# Designing a minibinder for the small subunit of an actinomycete nitrite reductase

The target, the small subunit of an NAD(P)H nitrite reductase from Actinomycetes: MWTEICALEELRPERAVAALVGHPADGLAQVAVVLLADGSLHCVGHYDPYSKANVIARGIVGTREVSGEVIPTITSPMYKQTFDLRTGDALDDPDVGIGAWRVEVRDGTVGISGQLLPQRVGRRDG

The starting binder, 63 residues long: MSRPPYLQALYVTKDDKDYNVYFNKDGEAIIIDDDGNYYEAKAKSLEELKELAKYDFYIILEQ

Modelled complex:
């Protein structure tokens, strides 16, 4: 299944763009699409579970070194929590993730071909 | 199945509640609050959408 997001030309390196995936009748997802300077694309959820707001695409794209590995990241503008762009996982809390989707480019168009990881909010009361 | 893409055009805060406003090339808008409620609107342009959001936002939400 292929869901178009935007023309590749809409994206600027090291910036996120918020978009809708799906349809109201079948379920909508708000996503943040990120083009990195190396040409790679990532798509994570737009919902920030720490601030309970859909703001991730307004965050700051960057990197973090974890155990010798440089990880591409996006940091929420609200509480400055940082998420791994590859998986949507919070770097400081393995039980929390904003979700990740497989994103591809076809004929100059950016689209989603499937969900890689669901959003996860850590359990506190069961 | 192909639909015009919806990209975020506006972020609106009213009465301590936040809304993401998405807009496509056919003039269709979808507004989603942080509780997951969604609303539909139409505008002839991004400029008109901004005016609607600034002055008539709650009228849009009543649709």
């Amino acid at each position: 299944m292929w869901t178009e997001i935007c023309a590749l030309e809409e994206l600027r390196p090291e910036r996120a763009v918020a978009a809708l995936v799906g349809h109201p009748a079948d379920g909508l997802a708000q996503v943040a699409v990120v083009l990195l300077a190396d040409g790679s694309l990532h798509c994570v959820g737009h919902y920030d579970p720490y601030s309970k707001a859909n703001v991730i695409a307004r965050g700051i794209v960057g990197t973090r070194e974890v155990s010798g590995e440089v990880i591409p990241t996006i940091t929420s503008p609200m509480y400055k929590q940082t998420f791994d762009l590859r998986t949507g996982d919070a770097l400081d809390d393995p039980d929390v993730g904003i979700g990740a989707w497989r994103v591809e480019v076809r004929d100059g168009t950016v689209g989603i071909s499937g969900q890689l990881l669901p959003q996860r909010v850590g359990r506190r009361d069961g | 199945m192909s639909r015009p893409p919806y990209l975020q055009a506006l972020y609106v805060t009213k009465d301590d509640k936040d809304y993401n406003v998405y807009f496509n090339k056919d003039g269709e808008a979808i507004i989603i609050d942080d509780d997951g409620n969604y609303y539909e609107a139409k505008a002839k342009s991004l400029e008109e959408l901004k005016e609607l959001a600034k002055y008539d936002f709650y009228i849009i939400l009543e649709q």

The binder's first strand pairs with the target strand that carries A18, A19 and L20. The rest of the site includes target residues E4 to C6, E10, H23, P24 and Q30, and the stretch from A53 to R58.

All structures and binding effects described here are predicted by computation, not measured in a laboratory. Each variant is compared with the baseline, the best design up to that point. Mutations are always in the binder, and target residues are marked as such.

## The N-terminal loop and the binding face

What does R3L do in the binder's N-terminal loop?

Prediction: No appreciable change. Leucine rests against target H23 just as arginine does, which suggests that this contact has no need of a positive charge. The starting design remains the baseline.

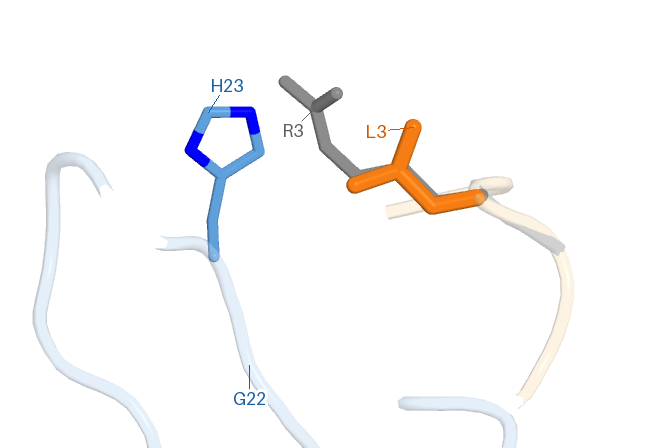
R3L beside target G22 and H23, with the old side chain in gray, the new one in orange and target residues in blue. In every panel, a dashed line is a polar contact in that particular model; the text follows the consensus of the predictions, so the two can differ.

What happens with D34N, in a loop, together with E47K, in the helix?

Prediction: Binding stays about level, and neither mutation is kept. Asparagine is close to aspartate in shape and makes the same contacts, packing on target A53 and hydrogen bonding to target N54, including its backbone. Position 47 has no lasting contact with the target in either form.

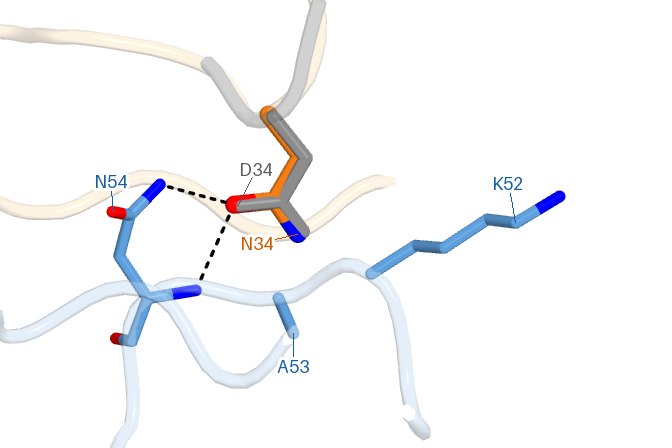
D34N next to target K52, A53 and N54.

How does the binder respond to Y6K in strand 1 and Y22F in strand 2?

Prediction: Neither gain nor loss, so the baseline stands. Position 6 hydrogen bonds to target L20 through its backbone, which lysine can do equally well. F22 keeps the ring's packing on target A18, A19, L20 and Q30, but has no hydroxyl to bond with target Q30. Binder D34 also loses its hydrogen bonds, perhaps offset by new contacts such as one from binder Q8 to target H46.

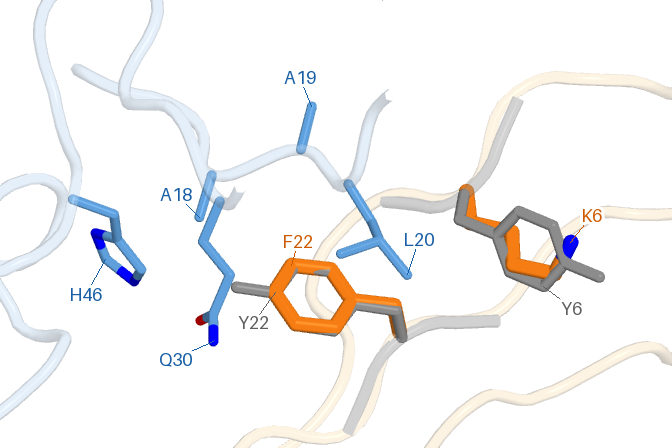
Y22F and Y6K with target A18, A19, L20, Q30 and H46.

What comes of Q8L in strand 1?

Prediction: A gain, and L8 enters the baseline. Both residues pair with the backbone of target A18 and pack against it. A hydrophobic leucine plausibly suits the alanine's methyl group better than a polar amide does. Packing shifts elsewhere too, with binder Y38 reaching target L28 and binder L61 reaching target R58, while binder Y11 and I32 each give up a contact.

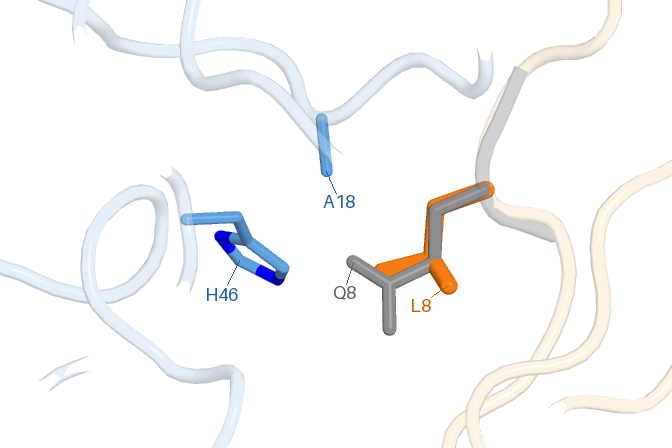
Q8L near target A18 and H46.

## The paired strand and its surroundings

What is the effect of L7I in strand 1 with D34S in the loop?

Prediction: A large loss. L7 spans target C6, E10 and A19, whereas isoleucine, which branches closer to the backbone, reaches only target C6. The shorter serine gives up all of D34's contacts with target A53 and N54. Either change could be responsible, and neither is kept.

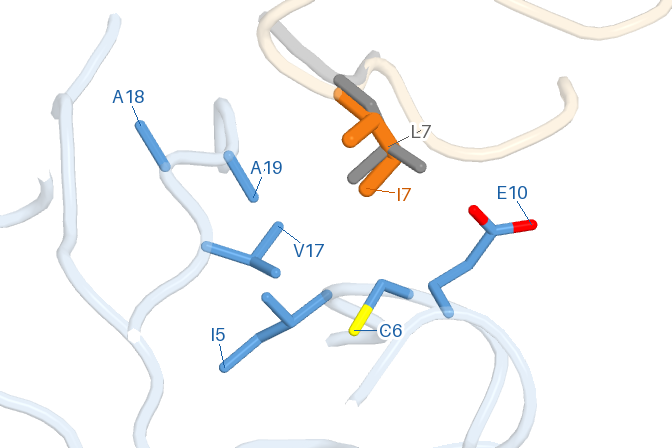
L7I among target C6, E10, V17 and A19.

How do L8Y and D34A affect binding?

Prediction: The loss is large, and the baseline holds. Tyrosine retains the backbone pairing and packing at target A18, though binder L7 slips off target A19. Alanine has no side-chain group to hydrogen bond with target N54 and only grazes target K52. Two different small residues at 34 now accompany large losses, which implicates that position, although the bulky tyrosine may contribute.

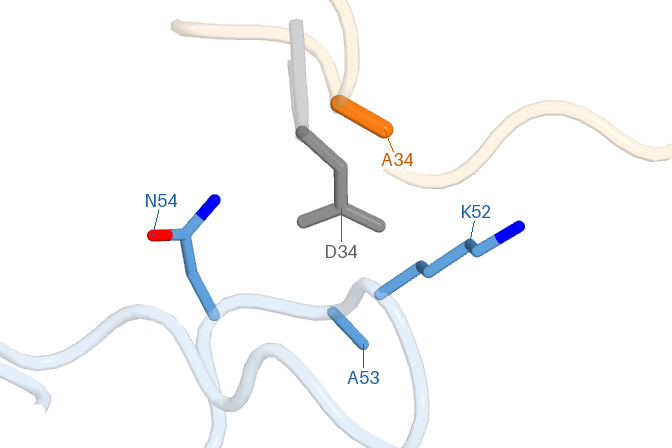
D34A facing target K52, A53 and N54.

What about G36S in strand 4 with L61S in strand 5?

Prediction: Essentially no change, and the pair is set aside. Position 36 stays clear of the target either way. S61 gives up leucine's packing on target R58, so that contact appears to be worth little.

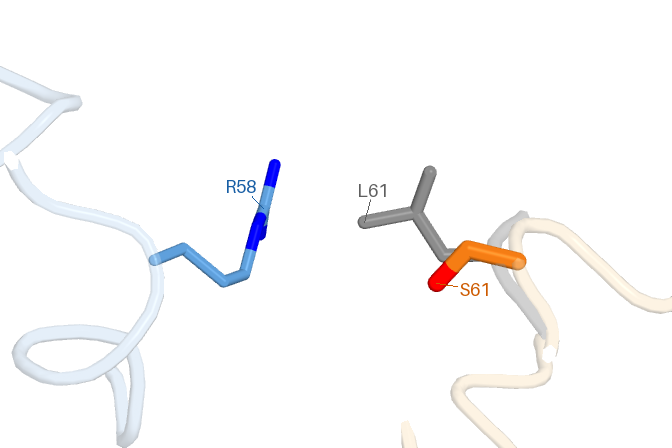
L61S near target R58.

What follows from L7H and Y11T, both in strand 1?

Prediction: A large loss, with no reliable binding pose, and both are discarded. In the baseline, L7 packs on target C6, E10 and A19, and Y11 lies against target R58. A polar ring may fit the leucine's niche poorly, and threonine lacks tyrosine's reach, but there are no trustworthy new contacts to test either idea.

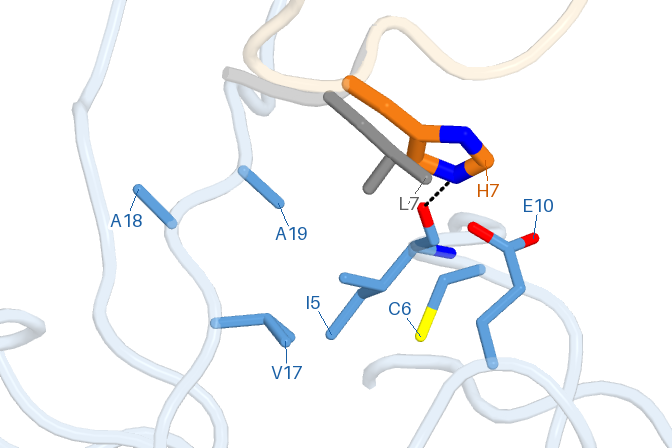
L7H with target C6, E10, V17 and A19.

How does the design fare with L8Q and, in strand 3, A29V?

Prediction: A loss, which leaves L8 in place. Glutamine still pairs with target A18, but binder N20 loses a hydrogen bond to target Q30, and binder L61 leaves target R58. Position 29 makes no steady contact before or after. The result agrees with the earlier preference for leucine at 8, though an effect of valine on the fold cannot be excluded.

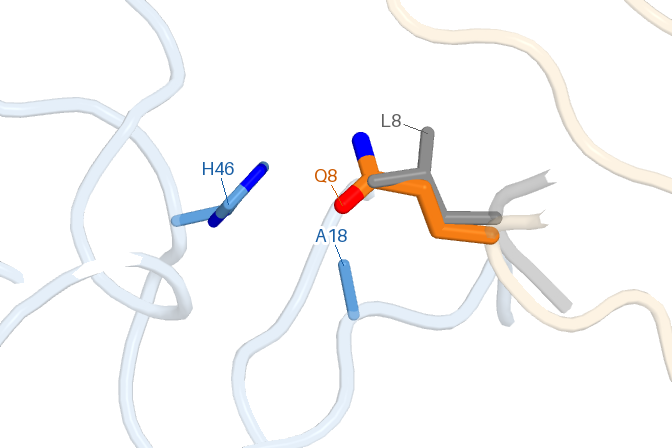
L8Q beside target A18 and H46.

## The face of the binder's sheet

What do Y38I in strand 4 and L61I do?

Prediction: This variant brings a loss and is dropped. The broad ring of Y38 covers target P24 and L28, while isoleucine only brushes target L28. I61 loses contact with target R58. Since serine at 61 loses that contact without evident cost, the missing ring is the likelier cause.

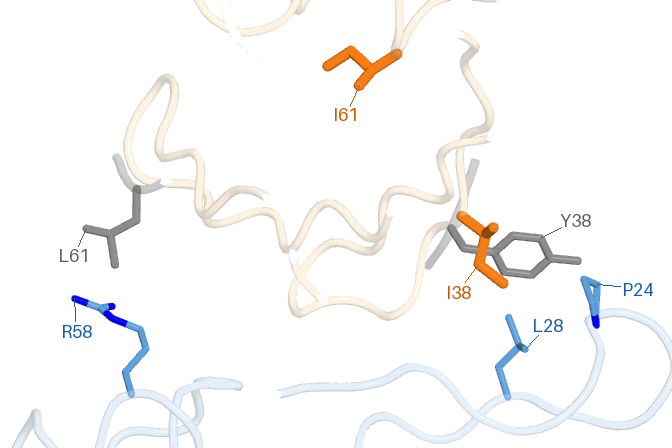
Y38I and L61I with target P24, L28 and R58.

What happens when S2Y, near the N-terminus, joins N20T in strand 2?

Prediction: Binding suffers a large loss, so neither is adopted. Y2 adds packing on target E4, where serine has none. However, the amide of binder N20, able both to donate and to accept hydrogen bonds, links target Q30, H46 and the backbone of target N54. Threonine scarcely reaches target Q30, and binder D34 loses its hold on target A53 and N54 as well. The collapse of this polar network probably explains the result.

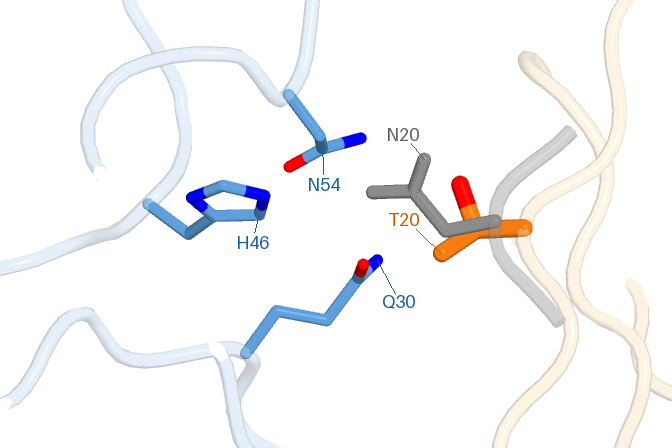
N20T among target Q30, H46 and N54.

What is the result of Y22K with the loop mutation D35Q?

Prediction: A large loss, and the complex can no longer be modelled with confidence. The baseline stays. Y22 lies across target A18, A19, L20 and Q30 and hydrogen bonds to the last of these, while D35 has no steady contact. Putting a flexible, charged chain in place of a ring on this mostly hydrophobic patch is the more plausible cause.

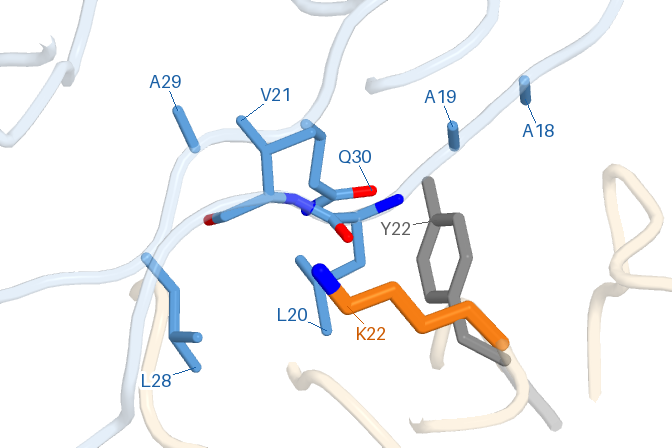
Y22K, laid onto the baseline's pose, with target A18, A19, L20 and Q30.

## Around target H46, N54 and R58

How does D34N behave alongside L61D?

Prediction: A gain, and both mutations join the baseline. N34 preserves the contacts with target A53 and N54, while D61 replaces packing on target R58 with a salt bridge. Binder Y11 now packs on target H46, and binder Q63 meets target V17 and bonds to the backbone of target A18. D34N makes no difference when paired with E47K, so the credit here cannot go to one mutation.

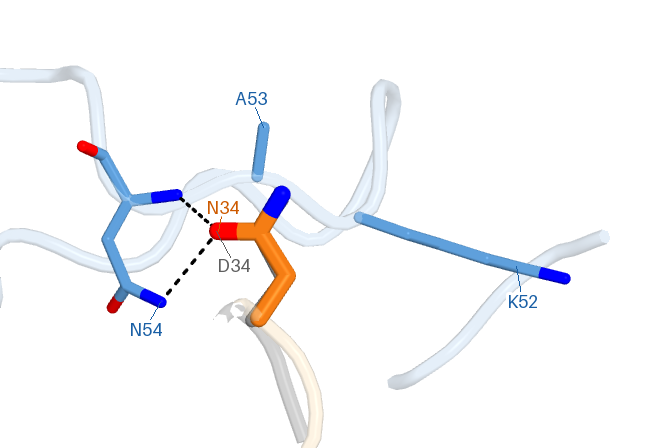
D34N with target K52, A53 and N54.

What do Y11N and Y22F do together?

Prediction: They produce a loss and are not retained. Y11 hydrogen bonds to target H46 and packs on both target H46 and R58, whereas the short asparagine makes only glancing contact with the arginine. F22 keeps its packing but forfeits the bond to target Q30, and binder N20 loses its bond to target H46. Y22F is tolerated in an earlier variant, which points toward position 11.

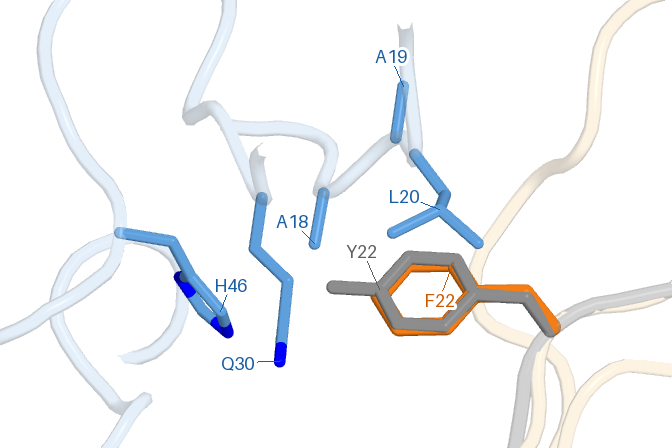
Y22F against target A18, A19, L20, Q30 and H46.

What does Y22W do on its own?

Prediction: A loss, so tyrosine stays. Tryptophan touches more of the target, adding A18 and H46, but does not hydrogen bond to target Q30. Binder Y11, I32 and Y38 each lose an interaction, suggesting that the larger ring crowds its neighbors out of position.

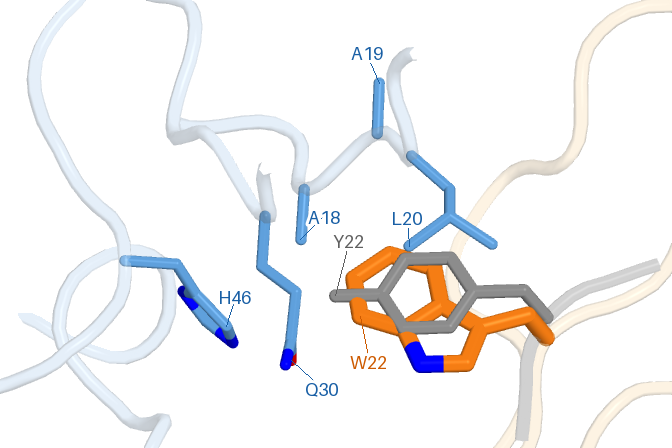
Y22W against target A18, A19, L20, Q30 and H46.

What comes of D33N in strand 3 with N34D?

Prediction: The outcome is a loss, and the baseline is unchanged. Position 33 only skims target Q30 and N54 in either form, and D34 makes the same contacts as N34, so the local picture offers no explanation. Farther away, binder Y11 leaves target H46 and the salt bridge from binder D61 disappears.

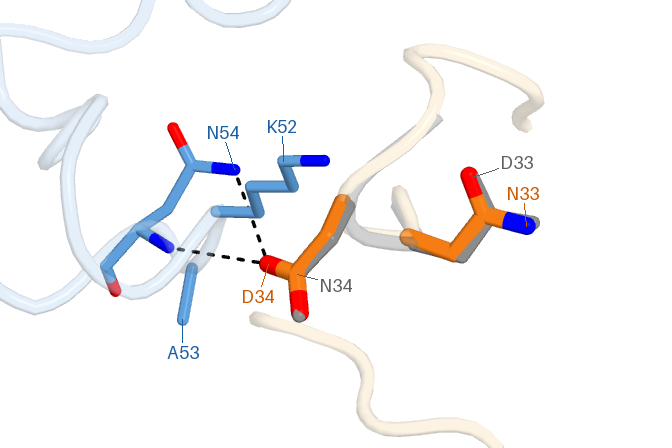
N34D and D33N near target K52, A53 and N54.

How does D61S alone affect binding?

Prediction: No real change, and D61 is retained. Serine loses the salt bridge and hardly contacts target R58. The charge pair therefore seems dispensable, and is unlikely to account by itself for the gain from D34N with L61D.

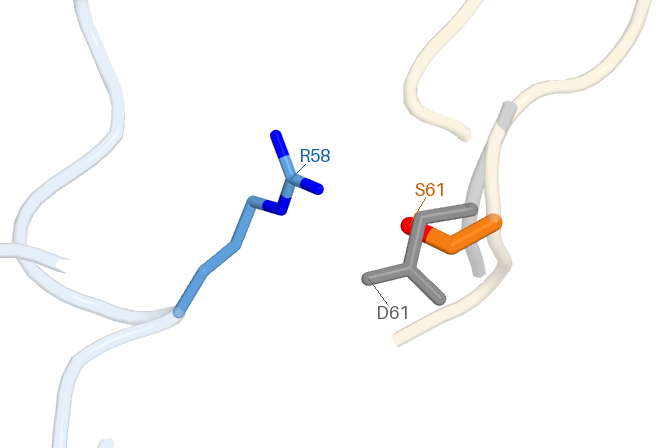
D61S beside target R58.

## The ends of the binder chain

What is the effect of R3Q with L7M?

Prediction: The variant is about even with the baseline and is not taken up. Q3 gives up arginine's packing, here on target P24, and binder P5 leaves target E4. M7 keeps target C6 and A19 and exchanges target E10 for V17. A flexible hydrophobic chain apparently fills this niche as well as leucine does.

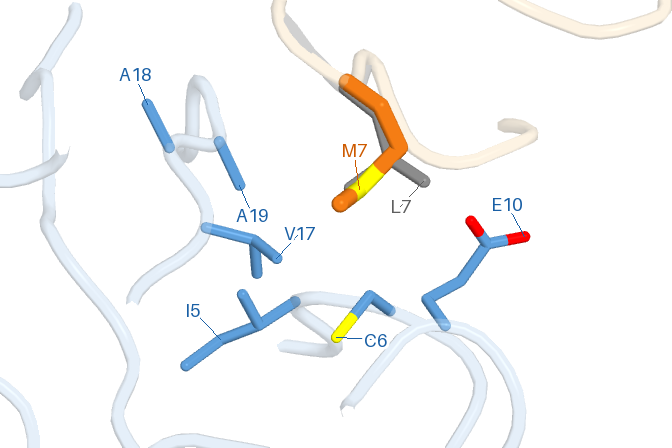
L7M among target C6, E10, V17 and A19.

What happens with Y6F in strand 1 and I60V in strand 5?

Prediction: A gain, and both are kept. F6 makes the same backbone hydrogen bond to target L20 as tyrosine. V60 lightly touches target R58, where isoleucine has no steady contact, and binder D61 adds packing on that arginine. These small shifts do not clearly explain the gain or show which mutation drives it.

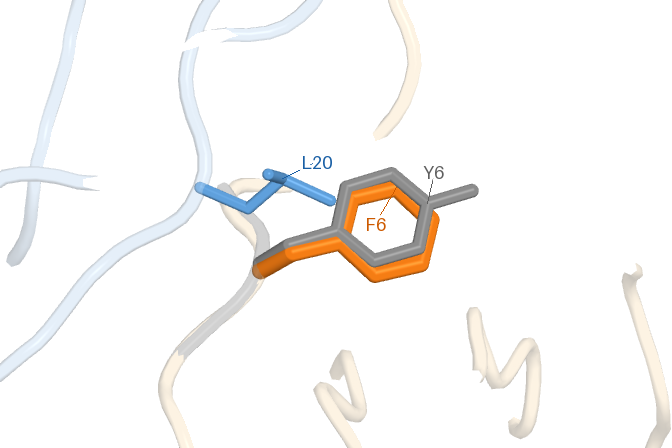
Y6F next to target L20.

## What the target wants

The best design carries Y6F, Q8L, D34N, I60V and L61D, and shows a large predicted gain over the start, with a confidently modelled interface.

Its sequence: MSRPPFLLALYVTKDDKDYNVYFNKDGEAIIIDNDGNYYEAKAKSLEELKELAKYDFYIVDEQ

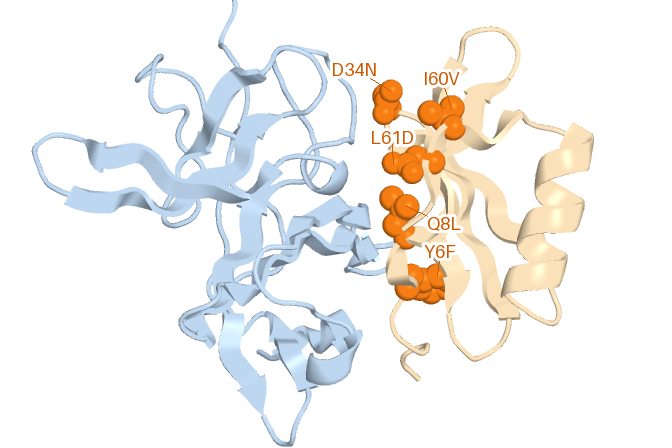
The final complex, with the target in pale blue, the binder in pale orange and side chains that differ from the start as orange spheres.

The predictions favor a strand that pairs through binder positions 6 and 8 with target L20 and A18. Along it, they favor leucine or methionine at 7 and leucine at 8. Tyrosines suit three places: 11 against target H46 and R58, 22 across target A18 to L20 and Q30, and 38 over target P24 and L28. Phenylalanine can be tolerated at 22. The polar part of the site is best served by asparagine at 20 and by asparagine at 34, where aspartate makes the same bonds to target N54. Positions 3 and 61 are more forgiving.

Tryptophan at 22 brings a predicted loss by itself. Lysine at 22, isoleucine or histidine at 7, glutamine or tyrosine at 8, and smaller side chains at 11, 20, 34 or 38 also look best avoided, though most of that evidence comes from paired mutations.